# Designing a nanobody against SpoVG

The target was SpoVG, a putative bacterial septation protein. Its binding site ran along a helix with a nonpolar middle and acidic residues toward both ends, and extended to the N-terminal segment and a nearby strand.

Target sequence: MVEITEVRIYKMENSGNLKAYATVTLDESYAVHGLKVLEGEKGLWVSMPATKSKKTGEFKDVFHPISPEAREGLVAAVLLKYGDDGVGEAS

Starting nanobody: EVQLVESGGGLVQPGGSLTLSCAASGFTVSDYVSAWYRQAPGKKRELVAFILRSGYPVYMDSVKGRFTISRDNAKNSVYLQMNSLRAEDTAVYYCAALDIETYEISWGQGTLVTVSS

This is the structural model for those sequences.
């Protein structure tokens, strides 16, 4: 499993379903842009960098993990980092 | 009912070591991604480290090489071993558990670590 060495979150101010963009650095050597934190009908989820086909309207990942552990690590890194600005002592 | 209880915080000198513990109840800790956060006075809460359900650890850059996260499934607990402590490590440390299926985070109450001479 490749090492996740940095995660940056860019929260949206007035977005509907798009809550944040994320950038992840792998092995101090590769930066992956275009991850997103989205709110859907079932709650928050993490979208991989993707392009939308003009012909079919379908999204195709340009980068994604291919193992369950790598996917868990990437999704967890984004979600946990998204939680950085939460209220520490909130009742 | 999910509950996380931190312990082990205290006063320690720069360069010293301290082990934080997080006891989980109401769930099996190995079914969740466990994390440590910290919040220094006047600053935002920040992620420190997390450990996947597989036991794979991930560290934020500020603590890499100095802190070790671990999990003991038999004790249903998560630990943070902190070495080479610095004044900037002074914070309230929070244990957290992420449900990777619902994306909900459960929080502990925090334990204070003060690094001061």
């Amino acid at each position: 499993m490749v090492e996740i060495t940095e995660v940056r979150i860019y929260k949206m101010e007035n977005s509907g379903n798009l809550k944040a963009y994320a950038t992840v650095t792998l092995d101090e050597s590769y930066a992956v842009h275009g991850l997103k934190v989205l709110e859907g009908e079932k709650g928050l989820w993490v979208s991989m960098p993707a392009t939308k086909s003009k012909k079919t309207g379908e999204f195709k990942d340009v980068f994604h993990p291919i193992s369950p552990e790598a996917r868990e690590g990437l999704v967890a890194a984004v979600l946990l980092k998204y939680g950085d600005d939460g209220v520490g002592e909130a009742s | 009912e999910v509950q996380l209880v931190e312990s082990g915080g205290g006063l320690v000198q720069p360069g010293g070591s301290l082990t934080l513990s997080c006891a989980a109840s109401g769930f099996t800790v190995s079914d969740y991604v466990s994390a440590w956060y910290r919040q220094a006075p006047g600053k935002k809460r920040e992620l420190v480290a997390f450990i996947l359900r597989s036991g794979y650890p991930v560290y934020m850059d500020s603590v890499k090489g100095r802190f070790t996260i671990s999990r003991d499934n038999a004790k249903n607990s998560v630990y943070l071993q902190m070495n080479s402590l610095r004044a900037e490590d002074t914070a309230v440390y929070y244990c957290a558990a992420l449900d990777i299926e619902t994306y909900e985070i459960s929080w502990g109450q925090g334990t204070l670590v003060t690094v001061s001479s």

All structures and binding effects here were predicted by computation, and none is an experimental result. Residues are numbered sequentially along each chain, without an antibody numbering scheme. Each step made one or more substitutions in the baseline, the best design up to that point.

1. R53H, in CDR2, ranked worse and was dropped. Histidine still hydrogen-bonded to the target's Glu72, but the arginine's salt bridge to it disappeared, as did a framework hydrogen bond to target Gly83. Histidine is mostly uncharged, so it probably complemented this acidic spot less well.

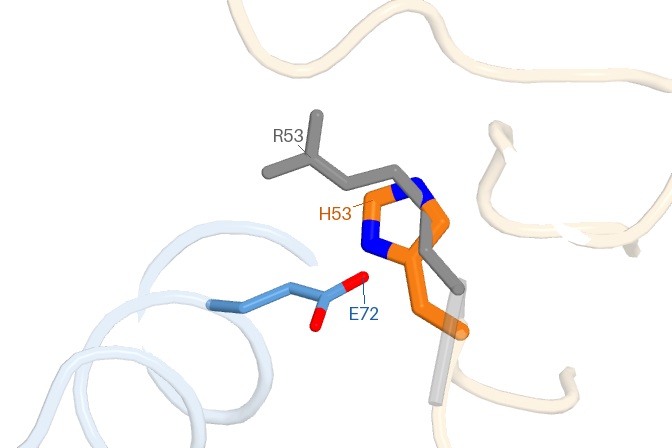
R53H beside target Glu72, with the old side chain in gray, the new one in orange and the target in blue. Each close-up shows one of several predicted models, with close polar atoms joined by dashes; only those that persist from model to model count as bonds in the text.

2. L52V/V58H, both in CDR2, increased predicted affinity and became the baseline. The shorter Val52 kept contact with the target's Glu72 but gave up Met1 and Gly73. Where binder Val58 had only grazed target Ile4, histidine lay against Glu3 and Ile4 and hydrogen-bonded to the Ile4 backbone. That bond was a plausible gain, although this step could not separate the two substitutions.

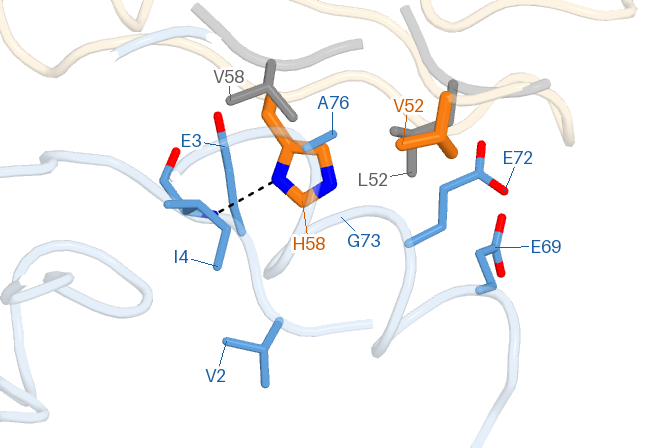
L52V/V58H with target Glu3, Ile4, Glu72 and Gly73.

3. Y103N, in CDR3, left the ranking about the same and was not kept. The tyrosine had rested against the target's Leu44, Trp45 and Leu79. Asparagine lost Trp45 but added a hydrogen bond to the Leu44 backbone, apparently an even trade.

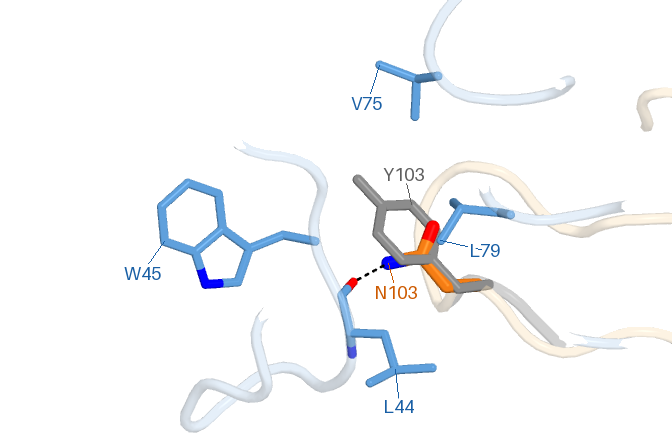
Y103N near target Leu44, Trp45, Val75 and Leu79.

4. H58I was predicted to weaken binding, so the histidine stayed. Isoleucine, whose side chain cannot form hydrogen bonds, lost the link to the target's Ile4 backbone and only brushed Ile4 and Gly73. Binder Tyr56 and Tyr59 also lost their hydrogen bonds to target Met1 and Glu3, suggesting that the histidine helped hold this stretch of CDR2 against the N-terminal segment.

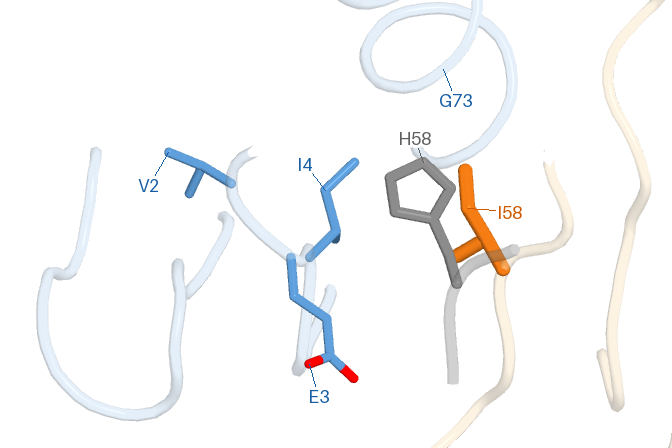
H58I with target Val2, Glu3, Ile4 and Gly73.

5. I100M, in CDR3, ranked better and was carried forward. Isoleucine had touched the target's Glu72 and Ala76, whereas methionine touched only Glu72. A flexible, unbranched side chain may have sat more comfortably against the helix, but the contacts did not explain the gain.

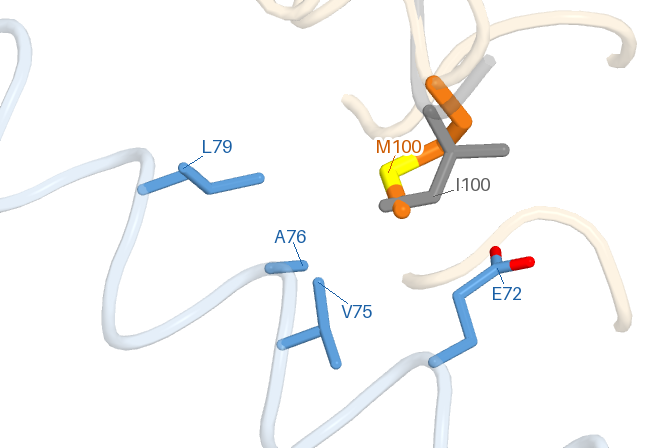
I100M beside target Glu72, Val75, Ala76 and Leu79.

6. With A35V, in CDR1, predicted affinity decreased, and the baseline stood. Both side chains touched the target's Leu80. With valine present, however, binder Leu98 lost target Leu79, and binder Ile105 lost Leu80 and Gly83. The extra bulk probably nudged CDR3 away from the helix.

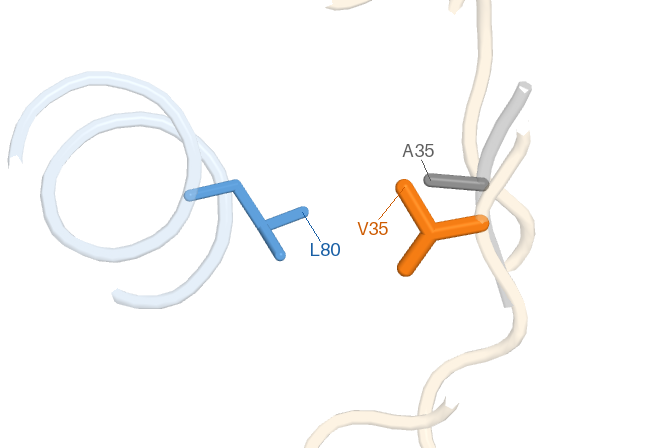
A35V next to target Leu80.

7. V33L, also in CDR1, ranked far worse and was discarded. Leucine kept the valine's contacts with the target's Glu72 and Ala76 and reached Leu80 too, while binder Leu98 again lost target Leu79. Crowding in a tightly fitted area was a possible cause, though these modest changes did not account for so large a drop.

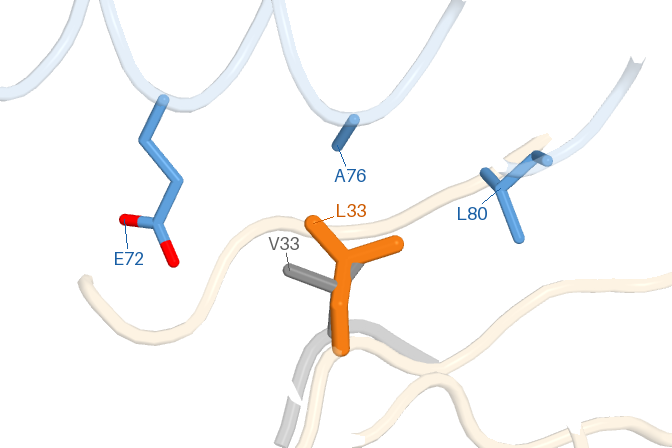
V33L with target Glu72, Ala76 and Leu80.

8. Predicted affinity was far lower with V33I/A35Y, and neither substitution was kept. The original small residues had faced the target's Glu72, Ala76 and Leu80. The variant could not be placed reliably on the target, so its contacts were unknown. The result was consistent with there being little spare room between CDR1 and the helix.

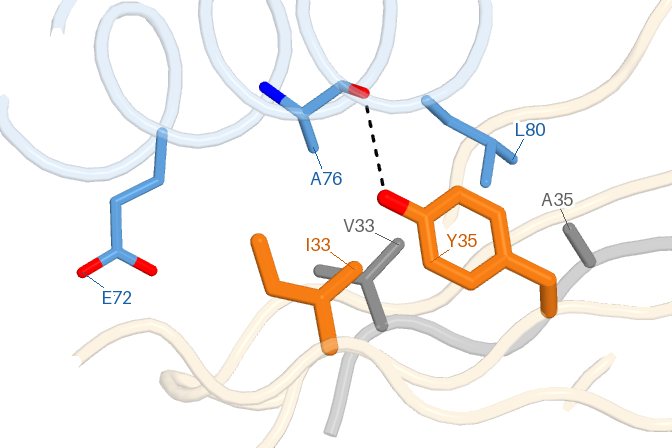
V33I/A35Y and target Glu72, Ala76 and Leu80.

9. V52R/S54D was predicted to weaken binding greatly and was set aside. Binder Arg52 reached the target's Glu69 and Gly73 as well as Glu72, and hydrogen-bonded to the Glu69 backbone. Binder Asp54, however, lost the serine's hydrogen bond to Glu69 and hardly touched it. Repulsion between the two carboxylates may have hurt, as may the arginine's bulk, but neither substitution was tested alone.

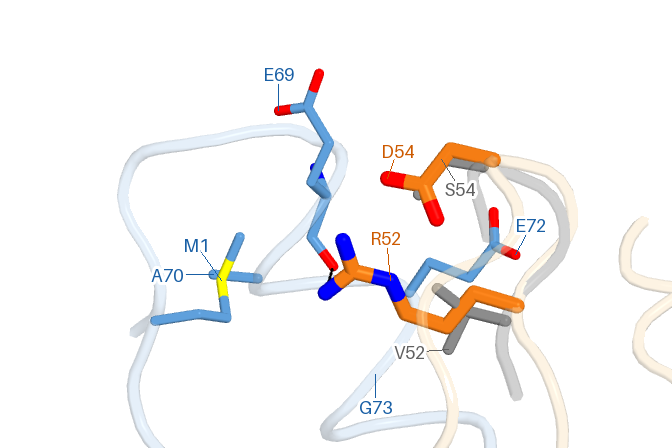
V52R/S54D near target Glu69, Glu72 and Gly73.

10. H58I/Y103N ranked worse, leaving the baseline unchanged. Binder Asn103 again bonded to the target's Leu44 backbone. Binder Ile58 now sat against target Ile4 and Gly73, but lacked the histidine's hydrogen bond. Given steps 3 and 4, losing the histidine was the likelier cause.

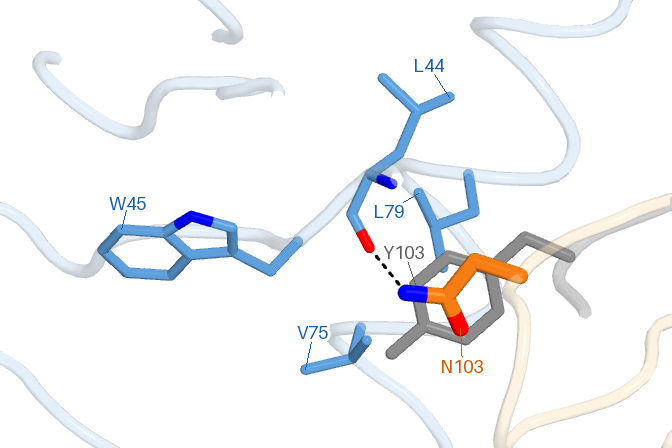
Y103N with target Leu44, Trp45, Val75 and Leu79.

11. I105R, in CDR3, lowered predicted affinity and was not adopted. Arginine kept the isoleucine's contacts with the target's Leu80 and Gly83 and hydrogen-bonded to both backbones. Yet target Asp84 lost its salt bridge to binder Arg45 and its contact with binder Trp107, and binder Leu98 left target Leu79. The new bonds seemingly did not repay the disturbance around them.

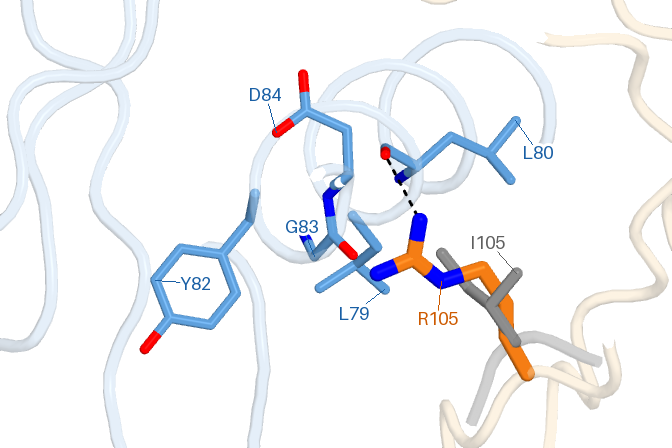
I105R beside target Leu79, Leu80, Gly83 and Asp84.

12. R53E/H58F ranked far worse and was rejected. Binder Glu53 put a negative charge next to the target's Glu72, replacing a salt bridge with likely repulsion. Binder Phe58 touched target Met1, Ile4 and Gly73, but its ring could not hydrogen-bond to the Ile4 backbone. Both changes may have contributed, in keeping with steps 1 and 4.

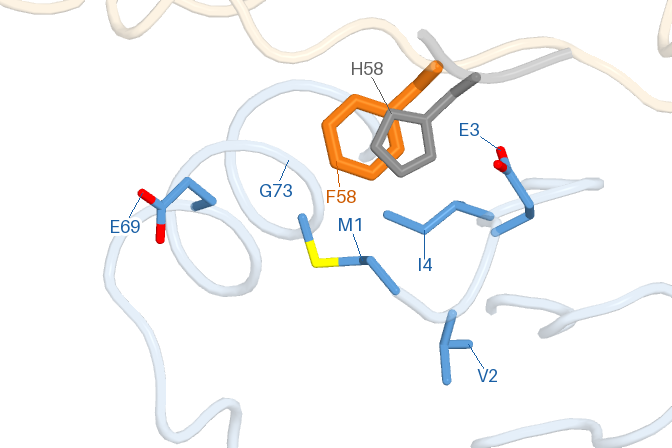
H58F among target Met1, Glu3, Ile4 and Gly73.

13. Y59H, in CDR2, was predicted to strengthen binding and joined the baseline. The tyrosine had bonded to the target's Glu3 only through its own backbone. Histidine kept that bond and added one from its side chain, while binder Phe50 gained contact with target Ile4 and binder Tyr56 with Glu3. A closer fit along the N-terminal segment probably explained the gain.

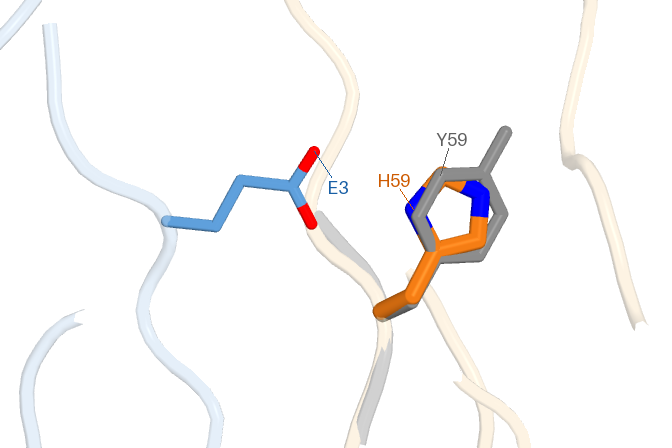
Y59H next to target Glu3.

14. R53K/Y103H made little difference to predicted affinity and was not retained. Binder Lys53 kept the backbone hydrogen bond and contact with the target's Glu72, though not the salt bridge. Binder His103 stayed against target Leu44 and Leu79 and added a bond to the Leu44 backbone. A positive charge near the glutamate may have been enough, or the two substitutions may have offset each other.

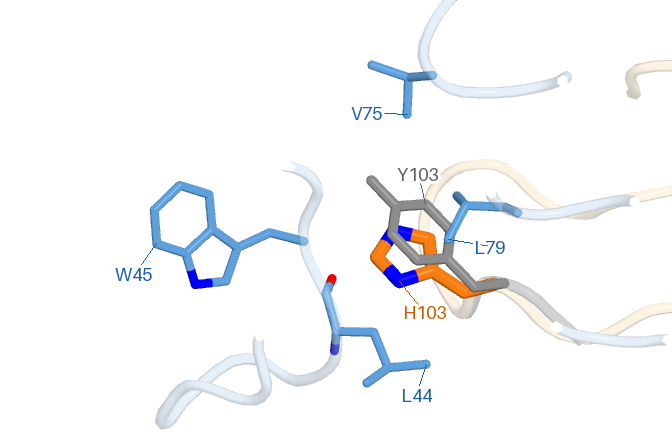
Y103H near target Leu44, Trp45, Val75 and Leu79.

15. Y56Q ranked about level with the baseline, which kept its tyrosine. The ring had covered the target's Met1, Val2, Glu3 and Glu69, with a hydrogen bond to the Met1 backbone. Glutamine still touched Met1 and Glu69 and bonded to the Val2 backbone instead, so an aromatic ring appeared dispensable here.

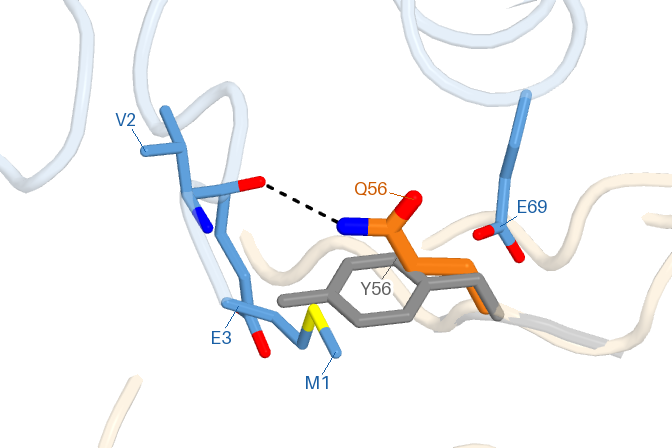
Y56Q with target Met1, Val2, Glu3 and Glu69.

16. Predicted affinity decreased with A35D/Y103E, and the pair was dropped. Binder Asp35 still touched the target's Leu80, and binder Glu103 still touched Leu44 and Leu79, but binder Leu98 lost Leu79. Placing carboxylates against leucines on an already acidic target probably cost hydration without offering a charged partner in return.

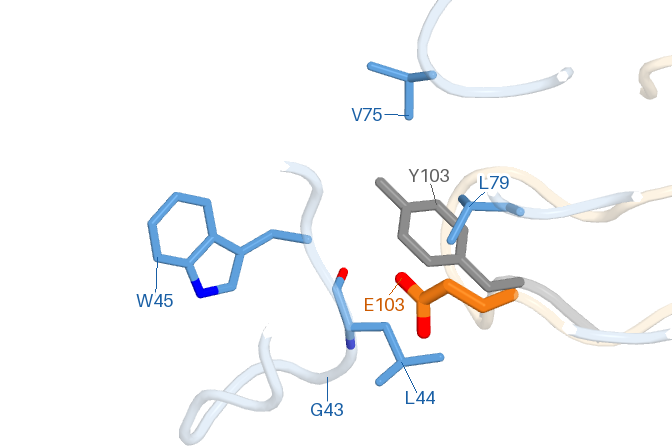
Y103E beside target Leu44, Trp45, Val75 and Leu79.

17. F50Y, in CDR2, left predicted affinity essentially unchanged and was not kept. Both rings lay against the target's Ile4, Gly73, Ala76, Ala77 and Leu80. Tyrosine added a hydrogen bond to the Gly73 backbone, which perhaps only repaid the cost of burying its hydroxyl.

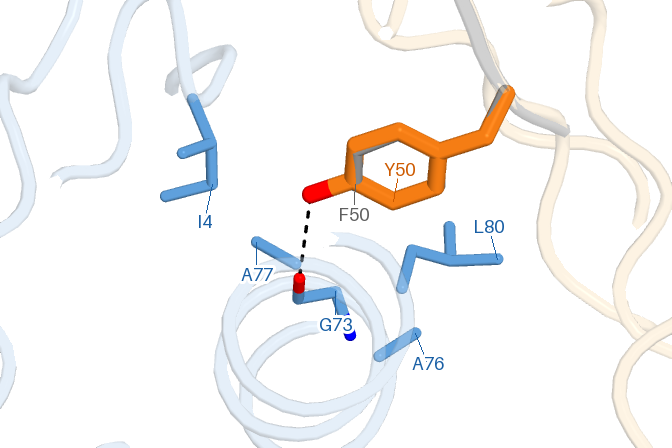
F50Y among target Ile4, Gly73, Ala76, Ala77 and Leu80.

The best design overall was the baseline from step 13, carrying L52V/V58H/Y59H/I100M. It ranked far better than the starting nanobody, and its interface was predicted with confidence.

Final sequence: EVQLVESGGGLVQPGGSLTLSCAASGFTVSDYVSAWYRQAPGKKRELVAFIVRSGYPHHMDSVKGRFTISRDNAKNSVYLQMNSLRAEDTAVYYCAALDMETYEISWGQGTLVTVSS

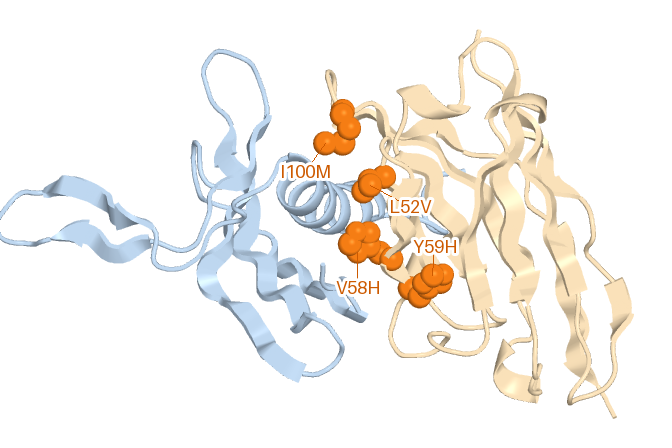
The final complex, with the target in pale blue, the binder in pale orange and the side chains that differ from the start as orange spheres.

On the target's helix, the predictions favored a close nonpolar fit around Ala76, Leu79 and Leu80. The binder supplied it with small side chains at Val33 and Ala35, an aromatic ring at position 50, and Tyr37, Leu47, Leu98 and Ile105 around them. Methionine was preferred to isoleucine at binder position 100.

Around that core, the predictions favored polar partners: a positive side chain at binder position 53 for target Glu72, and histidines at 58 and 59 to hydrogen-bond with the target's Ile4 backbone and Glu3. The best design also paired binder Ser54 with target Glu69 and binder Arg45 with target Asp84. Binder positions 56 and 103 tolerated neutral polar replacements that bonded to the target backbone.

The predictions disfavored larger residues at binder positions 33 and 35, a nonpolar replacement for His58, and arginine at 105. Every variant that added an acidic residue also ranked worse, although each carried a second substitution. Extra contacts were no guarantee of higher predicted affinity, particularly when neighboring contacts were lost to make them.